The target is a four helix bundle protein from a Flavobacteriales bacterium, possibly a single domain of it.

Target sequence: MPLHFDNVRKAVHAMLNDVVEQGFKHSLEFPNDSESAHKIIENANTSLTDIINFARKDNLMHNADVKQEAFRHTIKQAEKTSLKLLSEIQQMRRHQIMTKHKLKKSDLVTK

Starting nanobody, numbered sequentially like the target: DVQLQASGGGSVQAGGSLRLSCVASQNISTFKAMGWYRQVPGSQRERVALIFRGQTTYAGSVEGRFTISRDNAKNSIYLQMNNLKPEDSAVYYCRAYKGSFYWGQGTQVTVSS

Modelled complex:
Amino acid sequence: MPLHFDNVRKAVHAMLNDVVEQGFKHSLEFPNDSESAHKIIENANTSLTDIINFARKDNLMHNADVKQEAFRHTIKQAEKTSLKLLSEIQQMRRHQIMTKHKLKKSDLVTK
Amino acid sequence: DVQLQASGGGSVQAGGSLRLSCVASQNISTFKAMGWYRQVPGSQRERVALIFRGQTTYAGSVEGRFTISRDNAKNSIYLQMNNLKPEDSAVYYCRAYKGSFYWGQGTQVTVSS
């Protein structure tokens, strides 16, 4: 199944949209952690923009088999990057939930 | 590319009100998120308000005093700032997300004691 640069660009953008969606959802749920979530979204933009730019350079390759393998590698790398960033958002969420639980215990302590 | 133009800053006494406006160069109905940030010299920009999918959220320090809103017909978002305090003094920036983040130019808000 041959890949074209436009297929790669669309796939990478879809992965970025997933990270962006989860990042904004975290920002709404945990307002005090909004900047950390937005930093993850910005990291996703930078990383995936760089990935698309590398794929654009790969698109200039003359050997079709080498180009196809480069495109497949690029998609797998984008998948790995997006899953890592989604995992970071989940880790931030877990931390925020634990922090809220700890603060509630502190509020119940009487002198 | 999206261009954002913020305006409405100025000087006001503590307890006063200001309304900031941010006009976009593209139809804001296509934006995934929009918001307001502020920055004092020597500090990082902090989020003041965010709209995402019709839901709004605010920084704790401005909750109940500031209201973010949008007007799709005027292609604008607003920040109504009531009961202003000296610590609200900052440069205010609007921000939007449509495939990437875009920043507006800042507008200065100065609140006197």
């Amino acid at each position: 199944m041959p890949l074209h640069f436009d297929n790669v660009r669309k796939a990478v953008h879809a992965m970025l949209n997933d990270v962006v969606e989860q990042g904004f959802k975290h920002s709404l749920e945990f307002p005090n952690d909004s900047e950390s979530a937005h930093k993850i979204i910005e990291n996703a933009n930078t990383s995936l923009t760089d990935i698309i730019n590398f794929a654009r350079k790969d698109n200039l390759m003359h050997n079709a088999d080498v180009k196809q393998e480069a495109f497949r590698h690029t998609i797998k790398q984008a998948e790995k990057t997006s899953l890592k960033l989604l995992s970071e958002i989940q880790q931030m969420r877990r931390h925020q939930i634990m922090t809220k639980h700890k603060l509630k215990k502190s509020d119940l302590v009487t002198k | 590319d999206v261009q954002l133009q913020a305006s409405g800053g100025g000087s006001v006494q503590a307890g006063g009100s200001l309304r900031l406006s941010c006009v976009a160069s593209q139809n804001i109905s296509t934006f995934k998120a929009m918001g307001w940030y502020r920055q004092v010299p020597g500090s990082q920009r902090e989020r003041v308000a965010l709209i995402f999918r019709g839901q709004t959220t605010y920084a704790g320090s401005v909750e109940g005093r500031f209201t973010i809103s949008r007007d799709n017909a005027k292609n604008s978002i607003y920040l109504q700032m009531n009961n202003l305090k000296p610590e609200d003094s900052a440069v205010y920036y609007c921000r939007a997300y449509k495939g990437s983040f875009y920043w507006g130019q800042g507008t200065q808000v100065t609140v006197s004691s």

All structures and outcomes here are model predictions, untested by experiment.

## Candidate 1: Q55→R

With Q55→R in the nanobody's CDR2, the design ranks far better. Arginine lies against target L28, as glutamine did, but the pose shifts. Binder R47 now meets target H38, binder Y97 hydrogen-bonds to target N17, and the binder's G99 backbone bonds to target H13, while binder F101 leaves target E42. The gain may come from this resettling, since position 55 finds no new partner. R55 is carried forward.

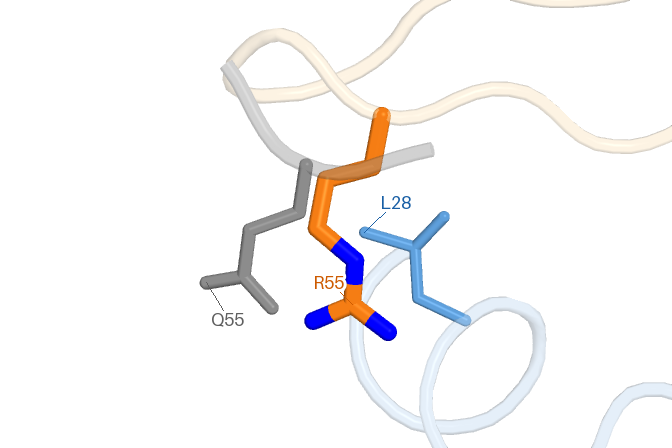
Q55→R beside target L28, with the old side chain gray, the new one orange and target residues blue. Here and below, any dashes link polar atoms that lie close in one sampled model; the text follows the consensus of the predictions, so the two can differ.

## Candidate 2: K32→H

Substituting K32→H in CDR1 reduces predicted binding. Lysine rests against target E21 and forms a salt bridge with it, whereas histidine, shorter and mostly uncharged, makes no lasting contact. Binder Y97 also loses target F24, and the G99 backbone loses its hydrogen bonds to target H13 and N17. Leaving E21 without a partner here may loosen the neighbouring loop. K32 stays.

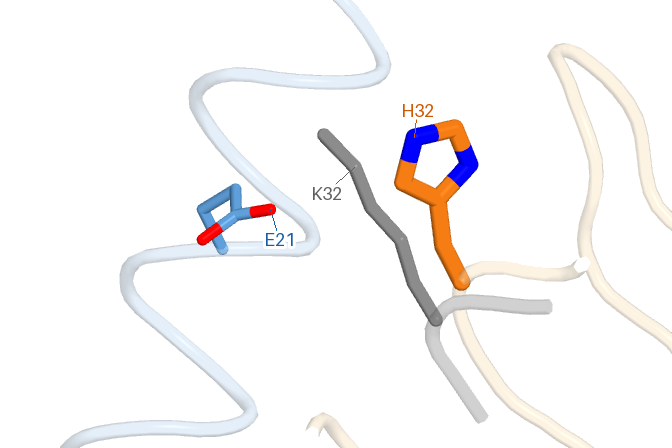
K32→H near target E21.

## Candidate 3: L50→I and F52→E

The CDR2 pair L50→I and F52→E is much less likely to bind, by the model, which cannot place the binder reliably. In the best design so far, both original residues touch target F24, and binder F52 also covers target L28. Glutamate would bring charge onto this hydrophobic patch, and isoleucine changes the shape presented to it. Their effects cannot be separated, and both are dropped.

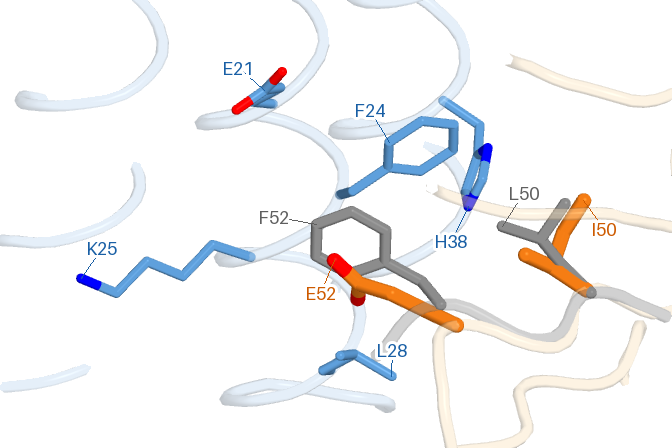
L50→I and F52→E laid onto the earlier pose, with target E21, F24, K25, L28 and H38.

## Candidate 4: Y97→R

Y97→R in CDR3 ranks far worse, with no dependable binding arrangement. Tyrosine hydrogen-bonds to target N17 and sets its ring against target N17, V20 and F24. Arginine can donate hydrogen bonds too, but a flexible, charged side chain is probably a poor replacement for a ring on this largely nonpolar surface. Y97 is retained.

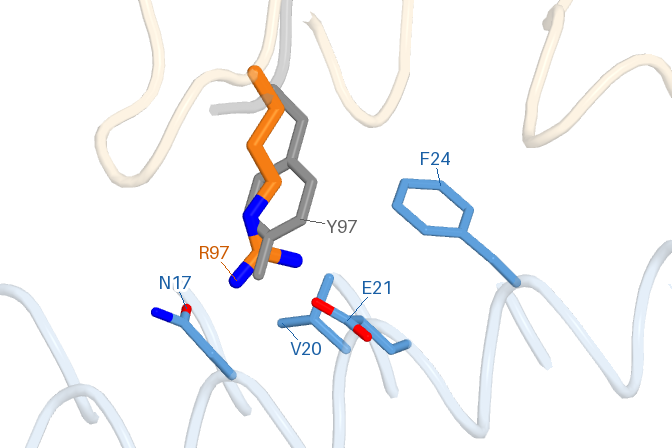
Y97→R laid onto the earlier pose, with target N17, V20, E21 and F24.

## Candidate 5: F52→D

After F52→D in CDR2, predicted binding falls sharply, and the model settles on no convincing complex. Aspartate is too short to cover target F24 and L28 as phenylalanine does, and burying its charge would be costly. This suggests that the acid at position 52 could have been enough to explain candidate 3, though it does not clear L50→I. F52 stays.

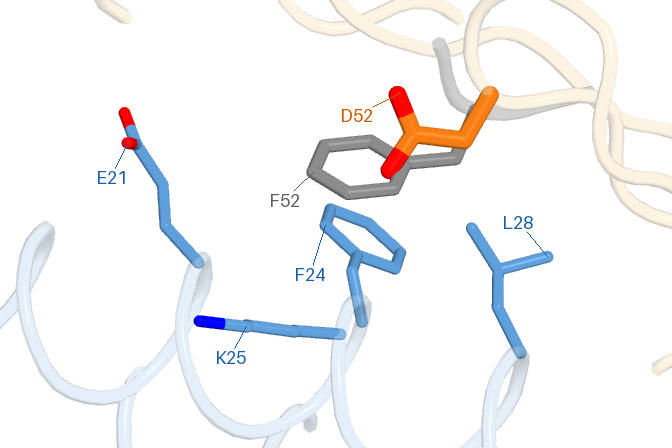
F52→D laid onto the earlier pose, with target E21, F24, K25 and L28.

## Candidate 6: R55→Q and S100→V

Combining R55→Q in CDR2 with S100→V in CDR3 makes the modelled interface deteriorate greatly. Glutamine still touches target L28, but valine gives up serine's faint contact with target H13, and the binder's G99 backbone bonds to target H13 and N17 disappear. Undoing candidate 1 could account for the loss, so valine's own effect is unknown. Neither substitution is kept.

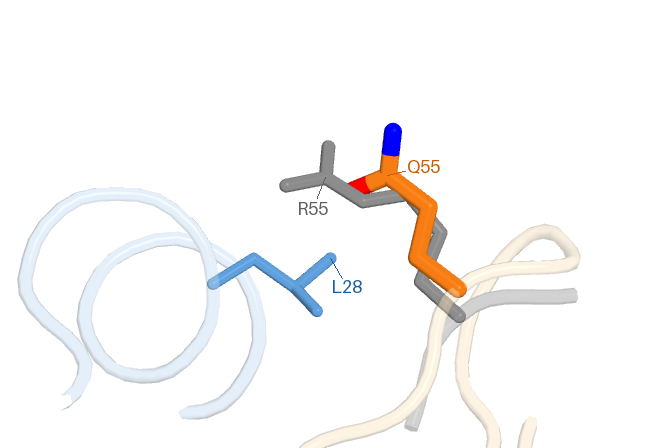
R55→Q beside target L28.

## Candidate 7: A33→Y and F52→R

A binder carrying A33→Y in CDR1 and F52→R in CDR2 is predicted to bind far more weakly. Alanine touches only target F24, while tyrosine also reaches target L28 and hydrogen-bonds to target E21. Arginine keeps L28 but gives up phenylalanine's contact with F24. Binder K32 no longer rests against E21, and the G99 backbone bond to target H13 goes. Tyrosine may crowd its neighbours, arginine may cover the patch poorly, or both. The pair is discarded.

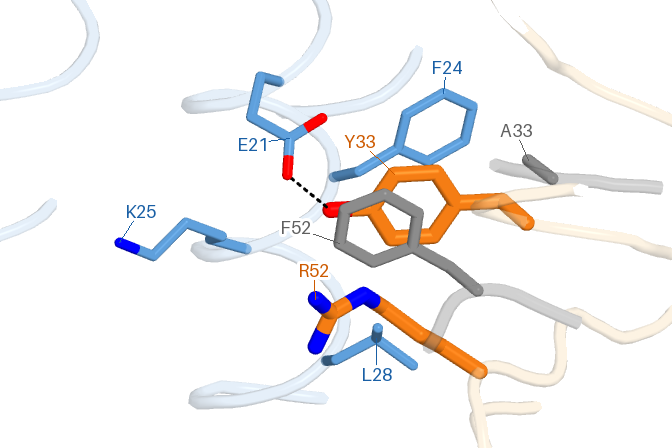
A33→Y and F52→R with target E21, F24, K25 and L28.

## Candidate 8: F101→Y

F101→Y in CDR3 ranks far worse and leaves the binder's placement uncertain. Phenylalanine sits among target V20, F24, I41 and N45, bridging two helices. Tyrosine adds only a hydroxyl, but a snug, mostly hydrophobic site may offer it neither room nor a hydrogen-bond partner. F101 remains.

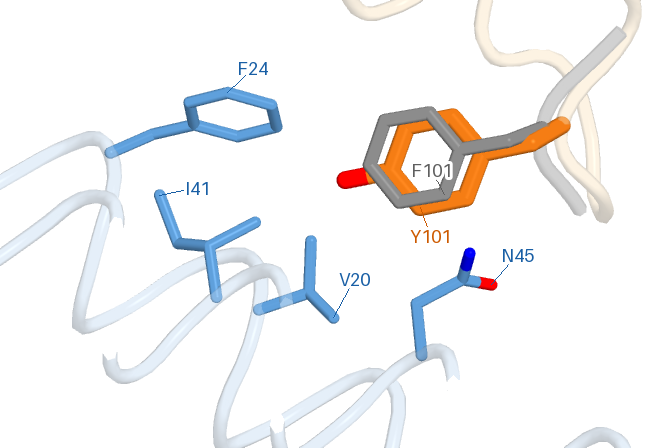
F101→Y laid onto the earlier pose, with target V20, F24, I41 and N45.

## Candidate 9: K32→L and Y97→F

With K32→L in CDR1 and Y97→F in CDR3, the modelled interface improves. Leucine stays against target E21 without the salt bridge. Phenylalanine loses the hydrogen bond to target N17 but still touches N17 and V20, and trades target F24 for L16. The binder's G99 backbone bonds to target H13 and N17 also go. Better nonpolar fit may outweigh these polar losses, though this comparison cannot credit either substitution alone. Both enter the best design so far.

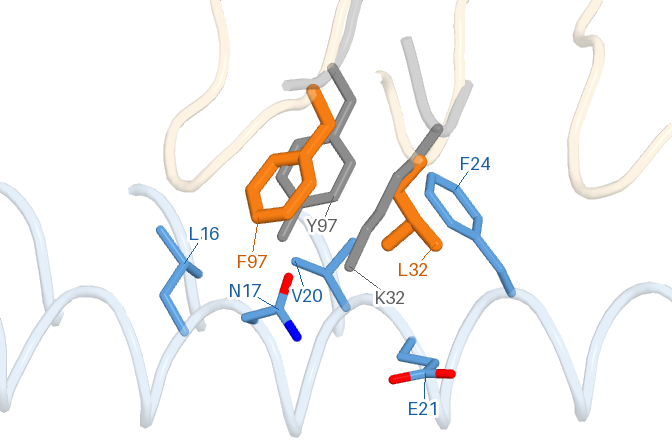
K32→L and Y97→F with target L16, N17, V20, E21 and F24.

## Candidate 10: L32→V and G99→A

Predicted binding is greatly reduced by L32→V in CDR1 together with G99→A in CDR3. The shorter valine leaves target E21 and only grazes target V20 and F24. Alanine, like glycine, brushes target H13 and L16, and now N45 too. Binder F97 moves from target L16 to F24, and binder F101 gains target E42. Framework R47 exchanges its salt bridge with target E35 and contact with H38 for a hydrogen bond to target S27. Either substitution could drive this rearrangement, and neither is adopted.

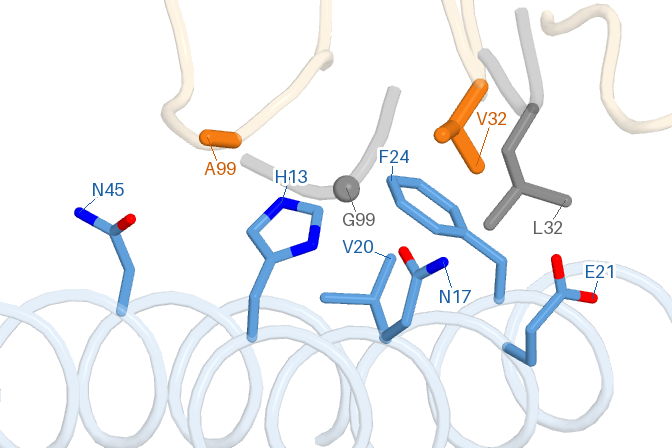
L32→V and G99→A with target H13, N17, V20, E21, F24 and N45.

## Candidate 11: A33→S

A33→S in CDR1 makes the design far less likely to bind, by the model. Alanine's methyl group rests against target F24, whereas serine hydrogen-bonds to target H38 in a different pose. The hydroxyl may be ill suited to the aromatic surface, and a new hydrogen bond is no sign of progress when the binder has moved to make it. A33 is kept.

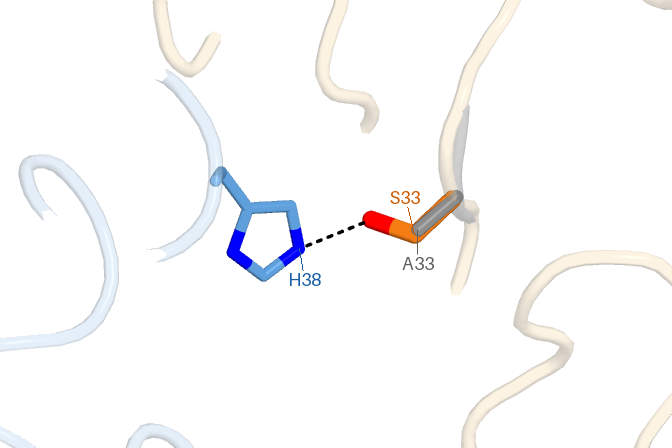
A33→S with target H38, the old binder laid onto the new pose.

## Candidate 12: F52→D

Applied to the design that now carries L32 and F97, F52→D again ranks far worse, and no reliable complex emerges. Here phenylalanine touches target K25 as well as F24 and L28. Aspartate could in principle pair with that lysine, but the prospect apparently does not make up for losing the ring. F52 is preserved.

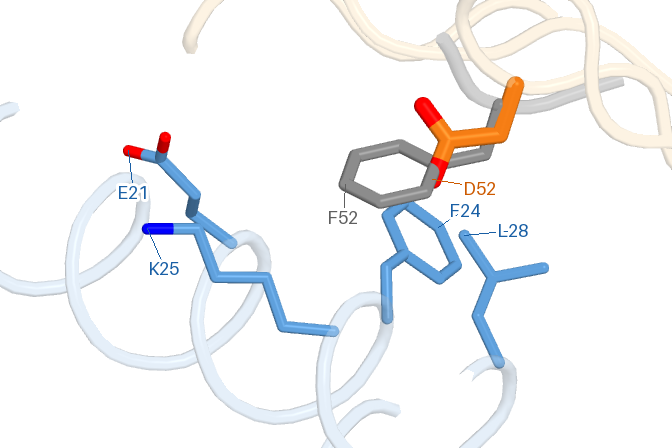
F52→D laid onto the earlier pose, with target E21, F24, K25 and L28.

## Candidate 13: F97→R

The CDR3 substitution F97→R is predicted to bind much more weakly, without a well-defined pose. Phenylalanine covers target L16, N17 and V20. Arginine has now fared badly in place of both tyrosine and phenylalanine, which suggests that this site favors a ring over a charge, despite acidic target residues nearby. F97 stays.

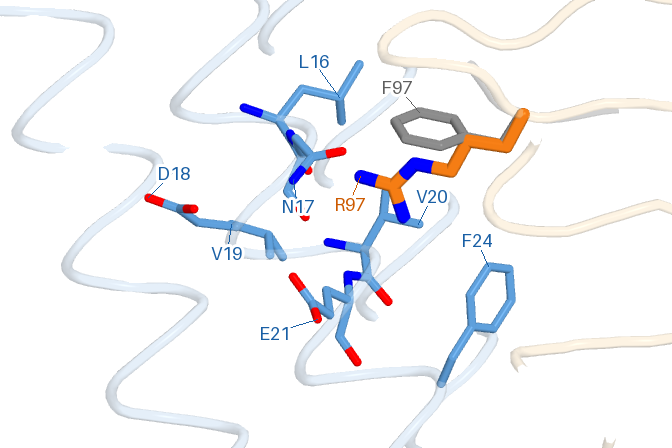
F97→R laid onto the earlier pose, with the target stretch from L16 to E21 and F24.

## Candidate 14: F97→G and S100→W

The modelled interface deteriorates markedly with F97→G and S100→W, both in CDR3. Glycine abandons target L16, N17 and V20. At position 100, serine's hydrogen bond to target H13 gives way to tryptophan contacts with target V20 and F24 and a backbone bond to target N45. Binder F101 loses target I41. A ring elsewhere in the loop does not seem to replace F97, and may displace F101. Both substitutions are set aside.

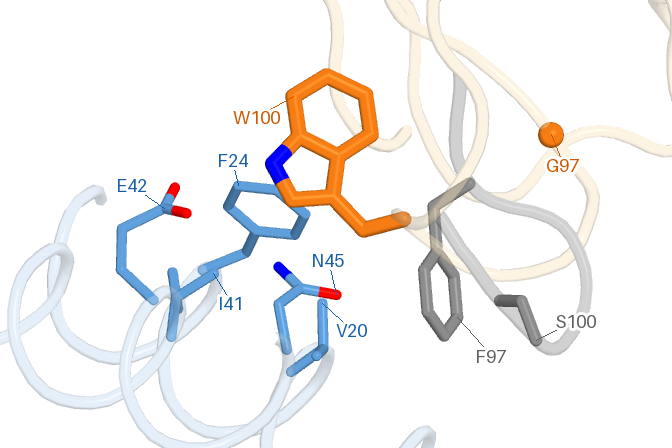
F97→G and S100→W with target V20, F24, I41, E42 and N45, the old binder laid onto the new pose.

## Candidate 15: L32→K

Returning to lysine with L32→K in CDR1 ranks far worse. It does not regain the salt bridge with target E21, which leucine touches, but hydrogen-bonds to target N17 and lies against target V20 and F24. The pose shifts: binder R47 leaves target E35 and H38 for S27, and binder L50 slides from target F24 to L28. Leucine therefore matters when F97 is present, perhaps by holding the binder in register, and it is retained.

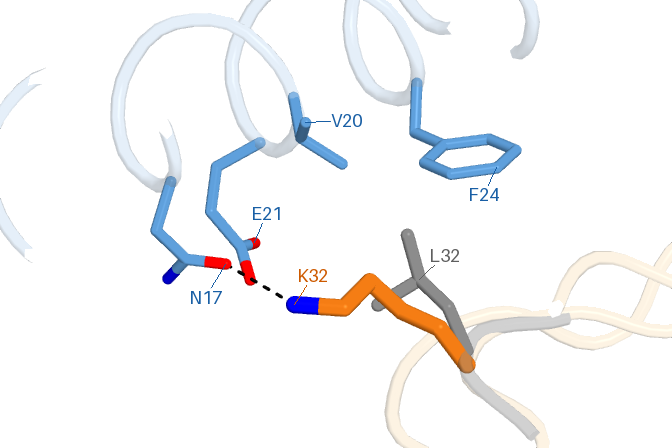
L32→K with target N17, V20, E21 and F24, the old binder laid onto the new pose.

## Candidate 16: F101→L

F101→L in CDR3 cuts predicted binding steeply, and the model finds no trustworthy pose. Leucine is hydrophobic but smaller and not flat, so it probably cannot fill the space among target V20, F24, I41 and N45 as phenylalanine does. Taken with candidate 8, this points to a site selective for shape as well as polarity. F101 stays.

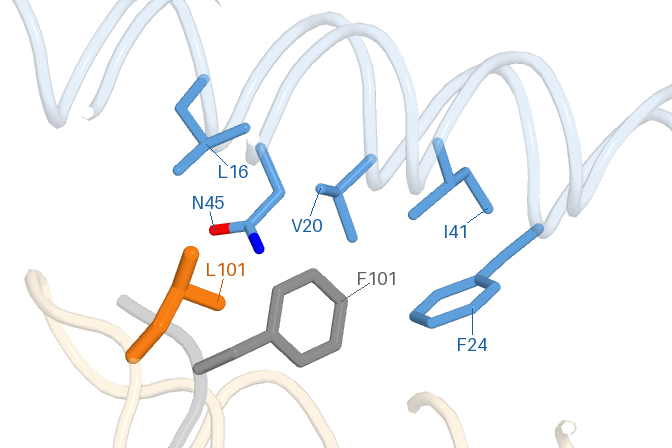
F101→L with target L16, V20, F24, I41 and N45.

## Candidate 17: S100→A and F101→Y

Together, S100→A and F101→Y in CDR3 rank worse. Alanine touches target H13 but cannot make serine's hydrogen bond. Tyrosine keeps target I41 and N45 while losing V20 and F24, consistent with a poorer fit. The penalty is milder than in candidate 8, but positions 32, 97 and 100 all differ, so the reason is unclear. Neither substitution is carried forward.

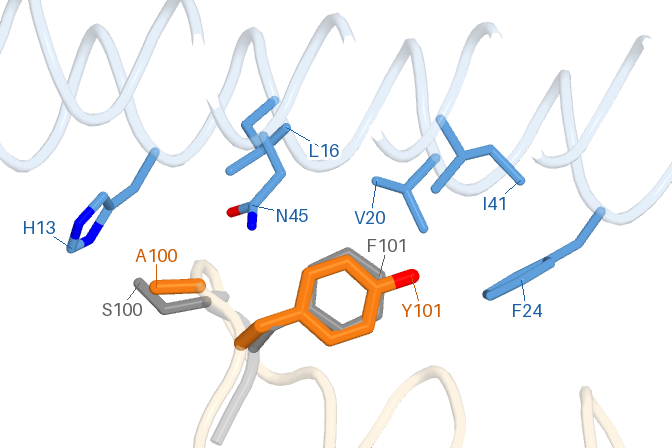
S100→A and F101→Y with target H13, L16, V20, F24, I41 and N45.

## Candidate 18: G99→E

With G99→E in CDR3, the design is predicted to bind more tightly. Glycine only skims target H13 and L16, while glutamate lies against H13, and binder R53 gains a close contact with target E21. No salt bridge to the histidine appears, so the benefit may come from added contact at the edge of the interface. E99 is kept.

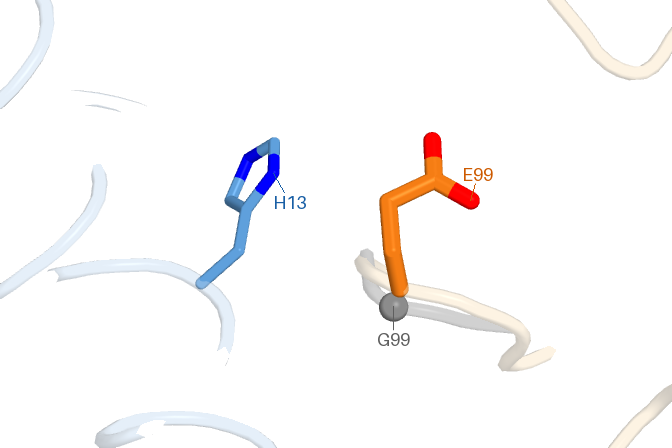
G99→E beside target H13.

## The resulting design

Candidate 18 is the best overall. It carries K32→L, Q55→R, Y97→F and G99→E, ranks far better than the start, and has a confidently predicted interface.

Final sequence: DVQLQASGGGSVQAGGSLRLSCVASQNISTFLAMGWYRQVPGSQRERVALIFRGRTTYAGSVEGRFTISRDNAKNSIYLQMNNLKPEDSAVYYCRAFKESFYWGQGTQVTVSS

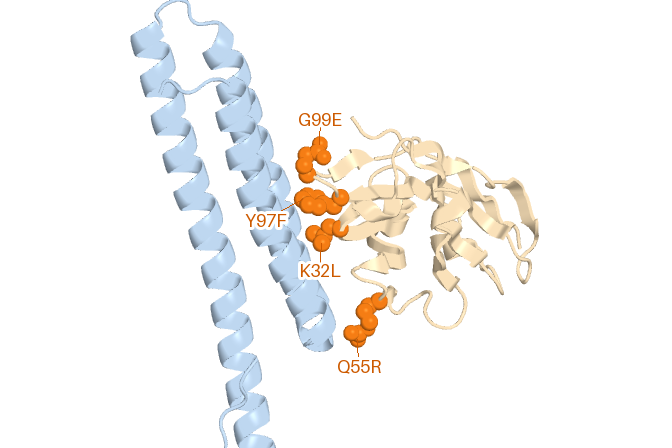
The final complex, with the target pale blue, the binder pale orange and side chains that differ from the start as orange spheres.

## What the target wants

The predictions favor hydrophobic cover of target F24 and its neighbours L16, V20, L28 and I41. Binder F52 lies over target F24, K25 and L28, F97 covers target L16, N17 and V20, and F101 fits between the helices. Phenylalanine is the preferred residue in all three places, although its advantage over tyrosine at 97 is never isolated. Small, nonpolar A33 and L50 complete the cover of F24, and leucine at 32, alongside F97, reaches target E21 and F24.

Around this core, the model favors arginine at binder position 55, against target L28, and glutamate at 99, against target H13, which binder S100 also touches. Binder R47, R53 and R95 form salt bridges with target E35, E21 and E42 respectively. These arginines are never varied, so their importance is inferred, and R53 also sits near the like charge of target K25.

The predictions argue against charge at binder positions 52 and 97, serine at 33, tyrosine or leucine at 101, histidine at 32, and lysine at 32 once F97 is present. Substitutions that gain a hydrogen bond while disturbing the hydrophobic core consistently fare poorly in the model.